# Substitutions in a minibinder designed against a drug:proton antiporter

The target was a drug:proton antiporter from Alphaproteobacteria, possibly a single domain of it.

Target sequence: MSLSISVTEDLETCFALRHQVFVEEQGVPVEEEQDALDGSATHLLALQDGVPVGTARIVFNGNTAKIGRVCVLSSTRGTGLGAKLIEAAVDAARARPGVTKAKLGAQIHALGFYEKLGFTAFGPVYDDAGIDHRDMVRDFT

Starting binder sequence: MSEEERERLIEELKRMLQMAFSDPGLSSREKLRIAEEIIERLKDLGLTDNEIFDFFMIYGFSAYLQ

Here is the predicted structure of the unmutated complex.
Amino acid sequence: MSLSISVTEDLETCFALRHQVFVEEQGVPVEEEQDALDGSATHLLALQDGVPVGTARIVFNGNTAKIGRVCVLSSTRGTGLGAKLIEAAVDAARARPGVTKAKLGAQIHALGFYEKLGFTAFGPVYDDAGIDHRDMVRDFT
Amino acid sequence: MSEEERERLIEELKRMLQMAFSDPGLSSREKLRIAEEIIERLKDLGLTDNEIFDFFMIYGFSAYLQ
């Protein structure tokens, strides 16, 4: 079995994966799932034996990469694909000249997992959609 | 335990997590407590931190839309 994770221009496949996970599975309103940043963002696609199984999005602003829209299909959960997808997104961000850090917002229950991937929580706890979050950063320097 | 039994238990925990995080009547504190319990049960079934992460990164929806 082979896994590949790479930057892609195949937005349709990335959006289909996000729709399946965020809209159909998690109940995110369809009008909120895509946004104006999708067109200029960097998108990653994970393929397992050529089959799309996961995606992530990176939005660049100055020296910072914001990683988001990270999802893996339910059938692949428990395999460690999510961590590999985050690491691939960090690798893509590190490769871009002038980018020195990656950031994301994490639900409180997920902080420990992101910490093991080199992220550090910062700033206040904040509510988003009824769930407590903190911002997290991984500094490349 | 058998591999079939282990897989069934993992699927049950997956459903419990989804139900808890889709319940608007649960506070963030209660969701955290439930998540911590499910994490421990997954560890008892032999999953690594990276394997467990797959289940919880997905339910961090709001973090990925900011």

All structures and binding effects reported here were computed, and none was measured.

## 1. D54L

Introducing D54L into the starting design, the initial parent, caused a large predicted loss of binding. From binder helix 3, D54 had hydrogen-bonded to the target backbone along G78–G82. The mutant could not be placed reliably, plausibly because leucine cannot accept such bonds.

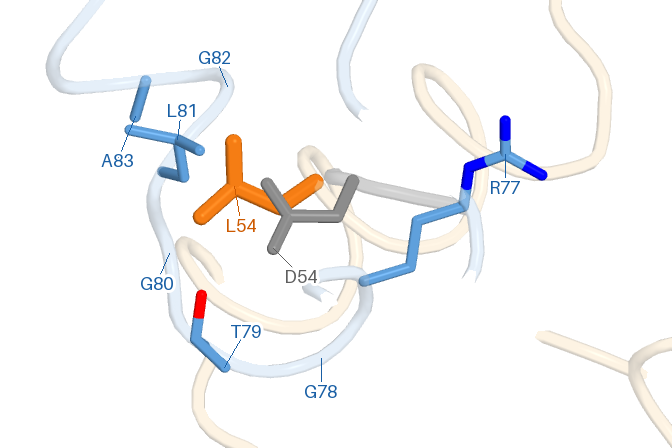
D54L laid onto the parent's pose beside target R77–A83, with the old side chain in gray, the new one in orange and target residues in blue. These views use one predicted model apiece and draw its polar contacts as dashes; only those that persist from model to model count as bonds in the text.

## 2. F53W

For the F53W mutant, predicted binding deteriorated sharply. F53, in helix 3, had rested in a largely hydrophobic site formed by target G82, A83, I86, F113, Y114 and L117. No dependable pose emerged with tryptophan, whose larger ring may not have fitted.

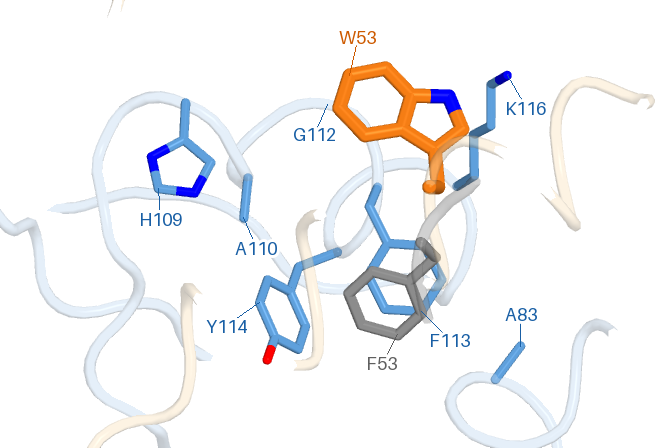
F53W with target residues including A83, H109, F113 and Y114.

## 3. D54Q

Next to the parent, the D54Q mutant was expected to bind far worse, and its placement was uncertain. Glutamine can form hydrogen bonds, but it is longer than aspartate and uncharged. Polarity alone therefore seemed insufficient for the target's G78–G82 backbone.

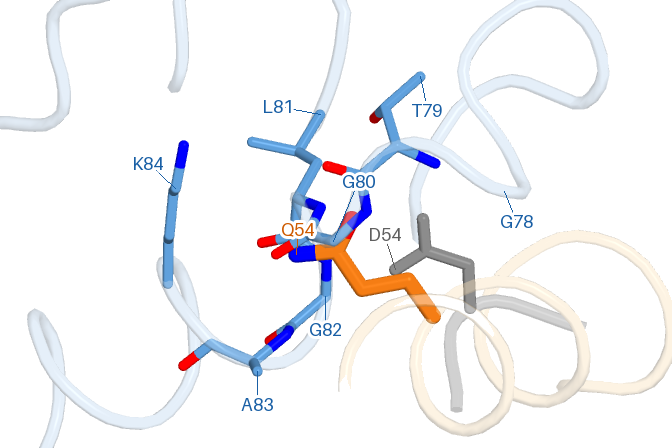
D54Q laid onto the parent's pose beside target G78–K84.

## 4. F21N

The computed outcome for F21N was a large loss. F21, in binder helix 1, had lain against target H109, and the mutant had no well-defined binding mode. A small polar amide probably could not replace the broad surface that phenylalanine offered the histidine.

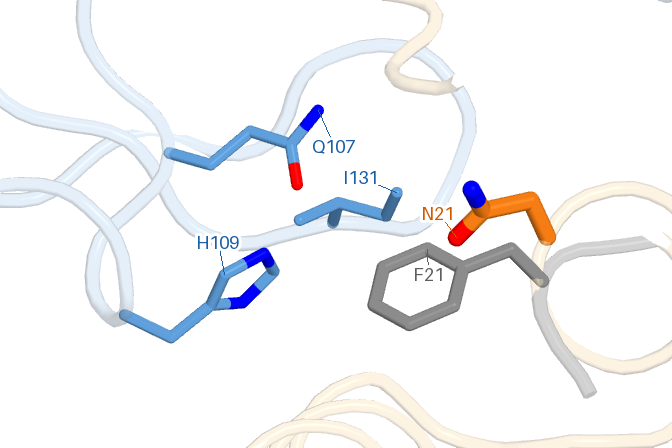
F21N with target Q107, H109 and I131.

## 5. G60T

Introducing G60T left predicted binding about the same, and the parent was kept. In helix 3, G60 had only grazed target Q107, whereas threonine contacted target Y114. Binder M57 also reached target V72, but binder S28 lost its hydrogen bond to the target G130 backbone, so the changes may have offset one another.

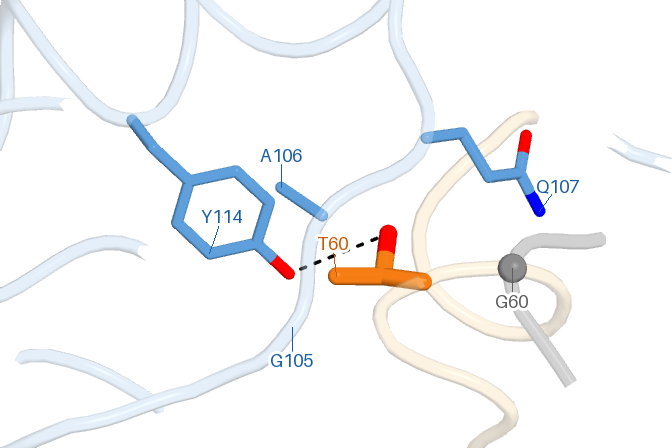
G60T with target G105, A106, Q107 and Y114.

## 6. M57L

Compared with the parent, M57L improved predicted binding and was carried forward. Both side chains reached from helix 3 to target V70 and G82. Elsewhere, binder K14 gained a hydrogen bond to target S74, while binder I58 lost contact with target C71. The less flexible leucine may have been easier to order, although its unchanged partners did not explain the gain.

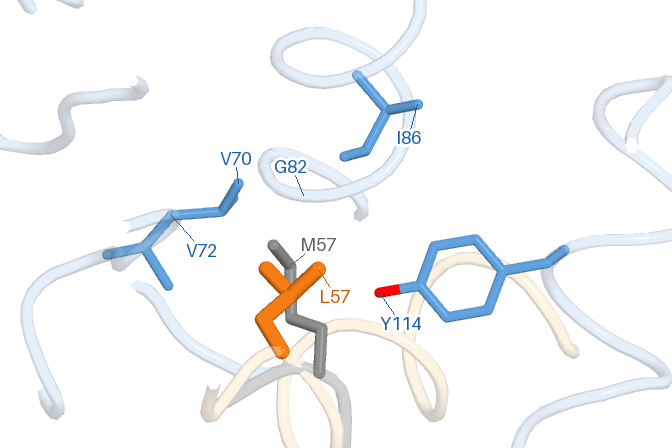
M57L with target V70, V72, G82, I86 and Y114.

## 7. I52S

In the new parent, I52S brought a predicted loss of binding. I52, in helix 3, had leaned on target F113, which serine hardly reached. Binder K14 and Q18 lost hydrogen bonds to target S74 and E25, respectively. A new bond from binder E36 to target H109 apparently did not compensate.

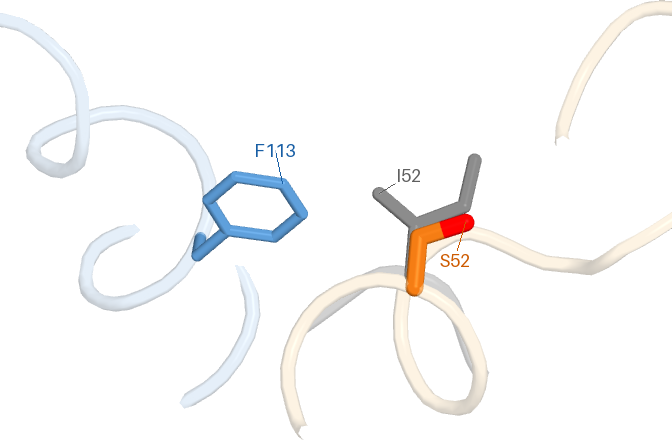
I52S with target F113.

## 8. I52L

For the I52L mutant, modelled binding also deteriorated. Leucine preserved the contact with target F113, but binder F21 parted from target H109 and binder K14 lost its bonds to target S74, although other contacts formed. Isoleucine's β-branched shape thus seemed to matter beyond its hydrophobicity.

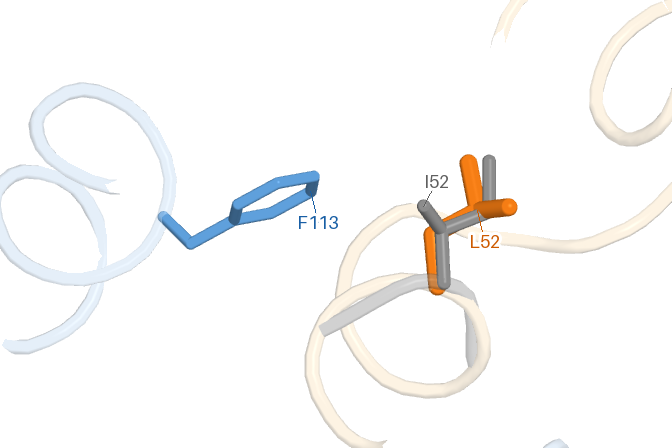
I52L with target F113.

## 9. F53L

Next to the parent, the F53L mutant was predicted to bind far better, and it became the new parent. Leucine retained target A83, F113 and Y114 while giving up G82, I86 and L117. The binder shifted, its I39 reaching target H109 and its F56 gaining contact with target A110 and a backbone hydrogen bond to target Y114. Together with F53W, this suggested that less bulk at position 53 let helix 3 settle more favorably.

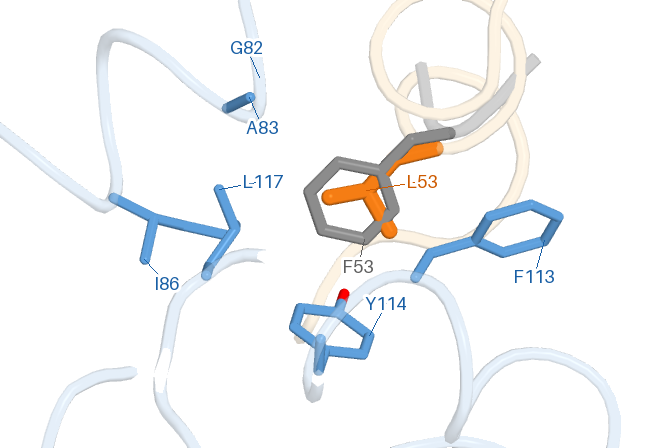
F53L with target G82, A83, I86, F113, Y114 and L117.

## 10. K31L

The predicted outcome for K31L was a loss. K31, in helix 2, had merely skirted target A129, G130 and I131, and leucine remained similarly peripheral. Binder F61 lost contact with target I67, but the local contacts offered no clear explanation.

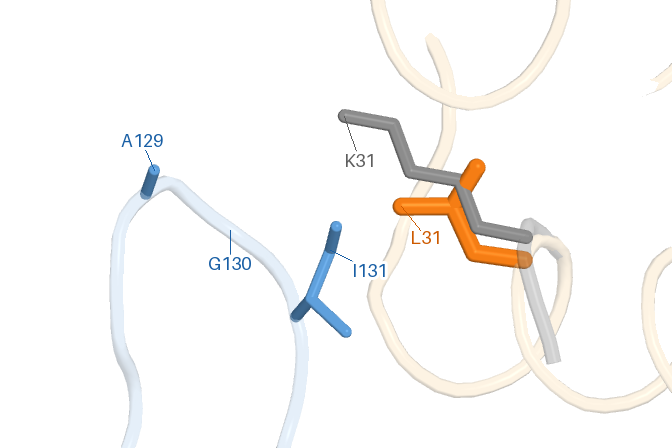
K31L with target A129, G130 and I131.

## 11. S62R

Introducing S62R left expected binding essentially intact, and the substitution was not retained. In the loop after helix 3, S62 had contacted target Y126 and hydrogen-bonded to target D135. Arginine instead lay against target D128 without a salt bridge, and binder F61 left target K66 and I67. The exchange appeared to offer no net advantage.

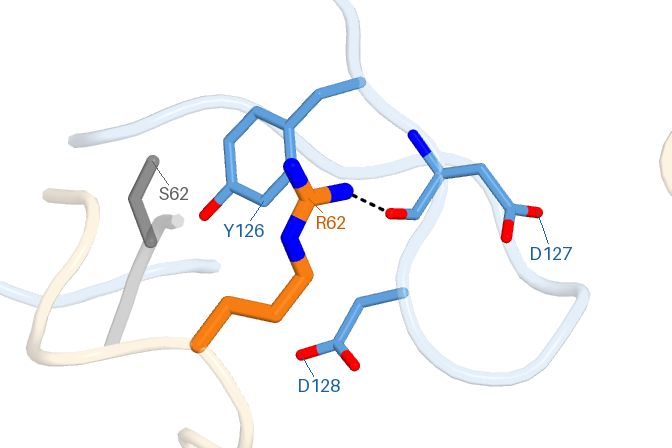
S62R beside target Y126, D127 and D128, with the parent laid onto the mutant's pose.

## 12. F61K

Against the parent, F61K gave better predicted binding and was carried forward. The loop residue F61 had contacted target V59, K66 and I67. In a shifted pose, lysine lay against target I131 and hydrogen-bonded through its backbone to target Q107.

Binder E7 and K14 formed salt bridges with target R77 and E25, respectively, and binder S28 gained a hydrogen bond to target D132. Some contacts disappeared, including the bond from binder K14 to the target S74 backbone. Since K61 itself formed no salt bridge, the benefit may have come from this wider rearrangement.

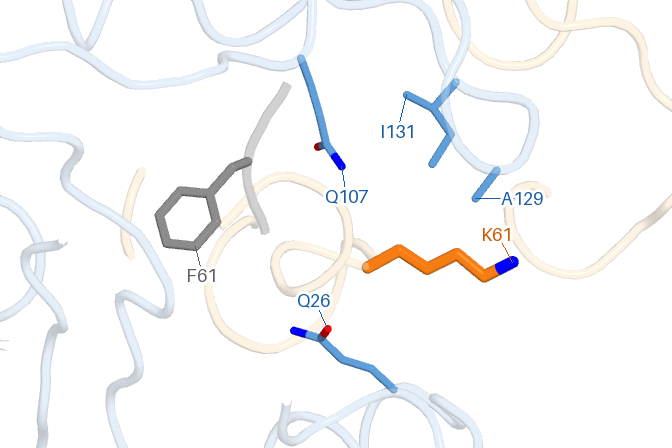
F61K beside target Q26, Q107, A129 and I131, with the parent laid onto the mutant's pose.

## 13. I52K

The computed consequence of I52K was a large loss of binding. Lysine still touched target F113, but the binder moved, and its E7 and K14 lost their salt bridges. A charged group probably suited this aromatic surface poorly, consistent with the preference for isoleucine over serine and leucine.

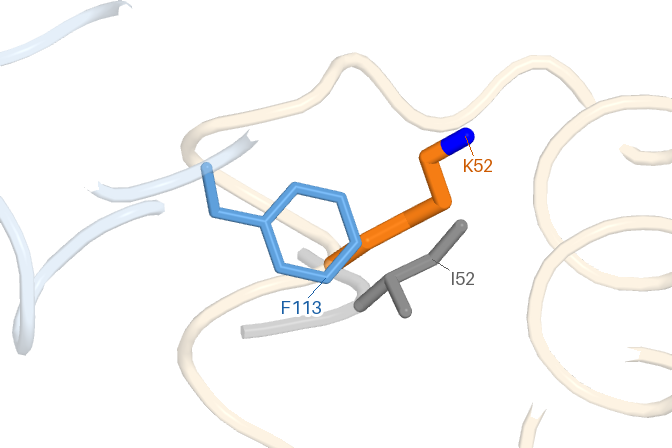
I52K with target F113.

## 14. Y59Q

For the Y59Q mutant, predicted binding persisted almost unchanged, and the parent stood. Y59, in helix 3, had contacted target E25 and R77, whereas glutamine met target F22 in an altered pose. The salt bridges of binder E7 and K14 disappeared, but K14 regained its bond to the target S74 backbone. Similar changes had accompanied I52K, so the missing bridges alone were unlikely to explain that mutant's decline.

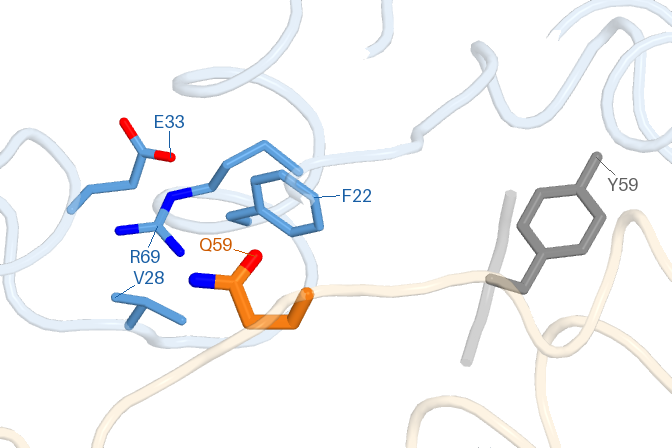
Y59Q beside target F22, V28, E33 and R69, with the parent laid onto the mutant's pose.

## 15. I39Y

Relative to the parent, the I39Y mutant was expected to bind worse. From helix 2, I39 had spanned target H109 and F113, while tyrosine kept only F113. Contacts were gained elsewhere, including binder F56 with target F113, so the cause was not obvious. The bulkier ring may have fitted less well beside the histidine.

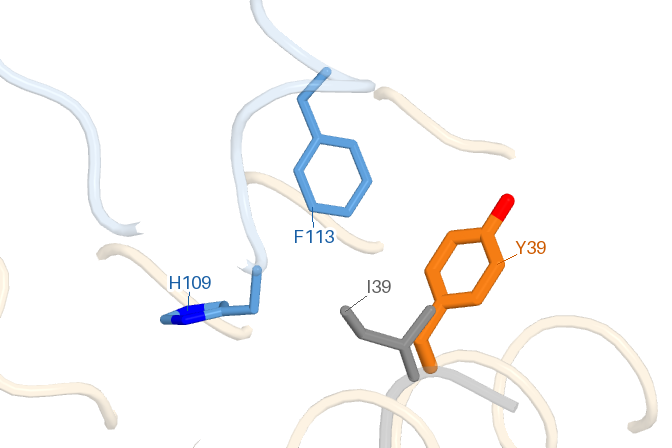
I39Y with target H109 and F113.

## 16. D54Q

The predicted outcome for D54Q, now in the parent carrying M57L, F53L and F61K, was again a large loss. Aspartate had still hydrogen-bonded to the backbone of target G80, L81 and G82, and glutamine yielded no trustworthy pose. The need for a short carboxylate appeared to have survived the changes around it.

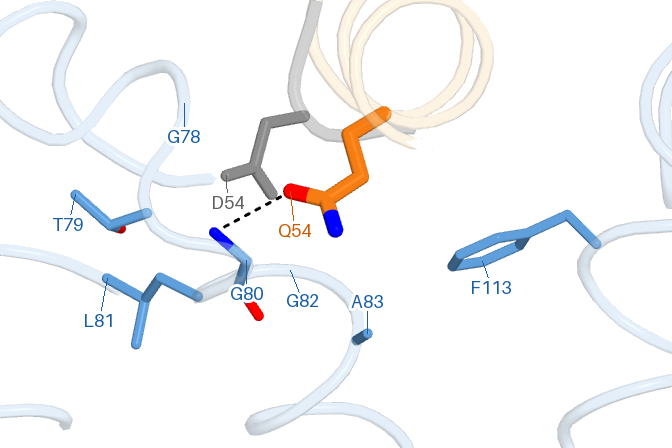
D54Q with target G78–A83 and F113.

## The best design and the preferences of the target

The best design combined F53L, M57L and F61K. It was predicted to bind far better than the start, and its interface was modelled with confidence.

Final binder sequence: MSEEERERLIEELKRMLQMAFSDPGLSSREKLRIAEEIIERLKDLGLTDNEILDFFLIYGKSAYLQ

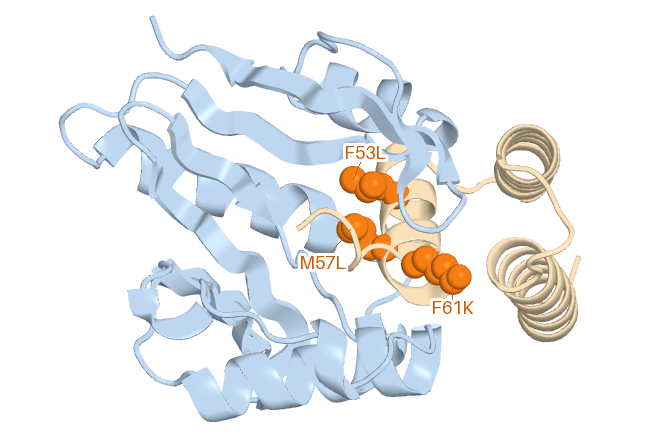
The final complex, with the target in pale blue, the binder in pale orange and side chains that differ from the start as orange spheres.

The predictions favored an interface centered on binder helix 3. It called for aspartate at 54 against the target's G80–G82 backbone, isoleucine at 52 on target F113, leucine at 53 against target F113 and Y114, and leucine at 57 beside target V70 and G82. From the other helices, binder F21 and I39 supplied nonpolar surface around target H109. Lysine was preferred to phenylalanine at binder position 61 and to leucine at 31, while positions 59, 60 and 62 each tolerated the one alternative tried.

The predictions argued most strongly against replacing binder D54, enlarging residue 53, placing lysine at 52 or exchanging F21 for a small polar residue. Serine or leucine at 52 and tyrosine at 39 were also disfavored. Around target F113, they consistently favored branched aliphatic side chains of suitable shape over the aromatic and polar alternatives tried.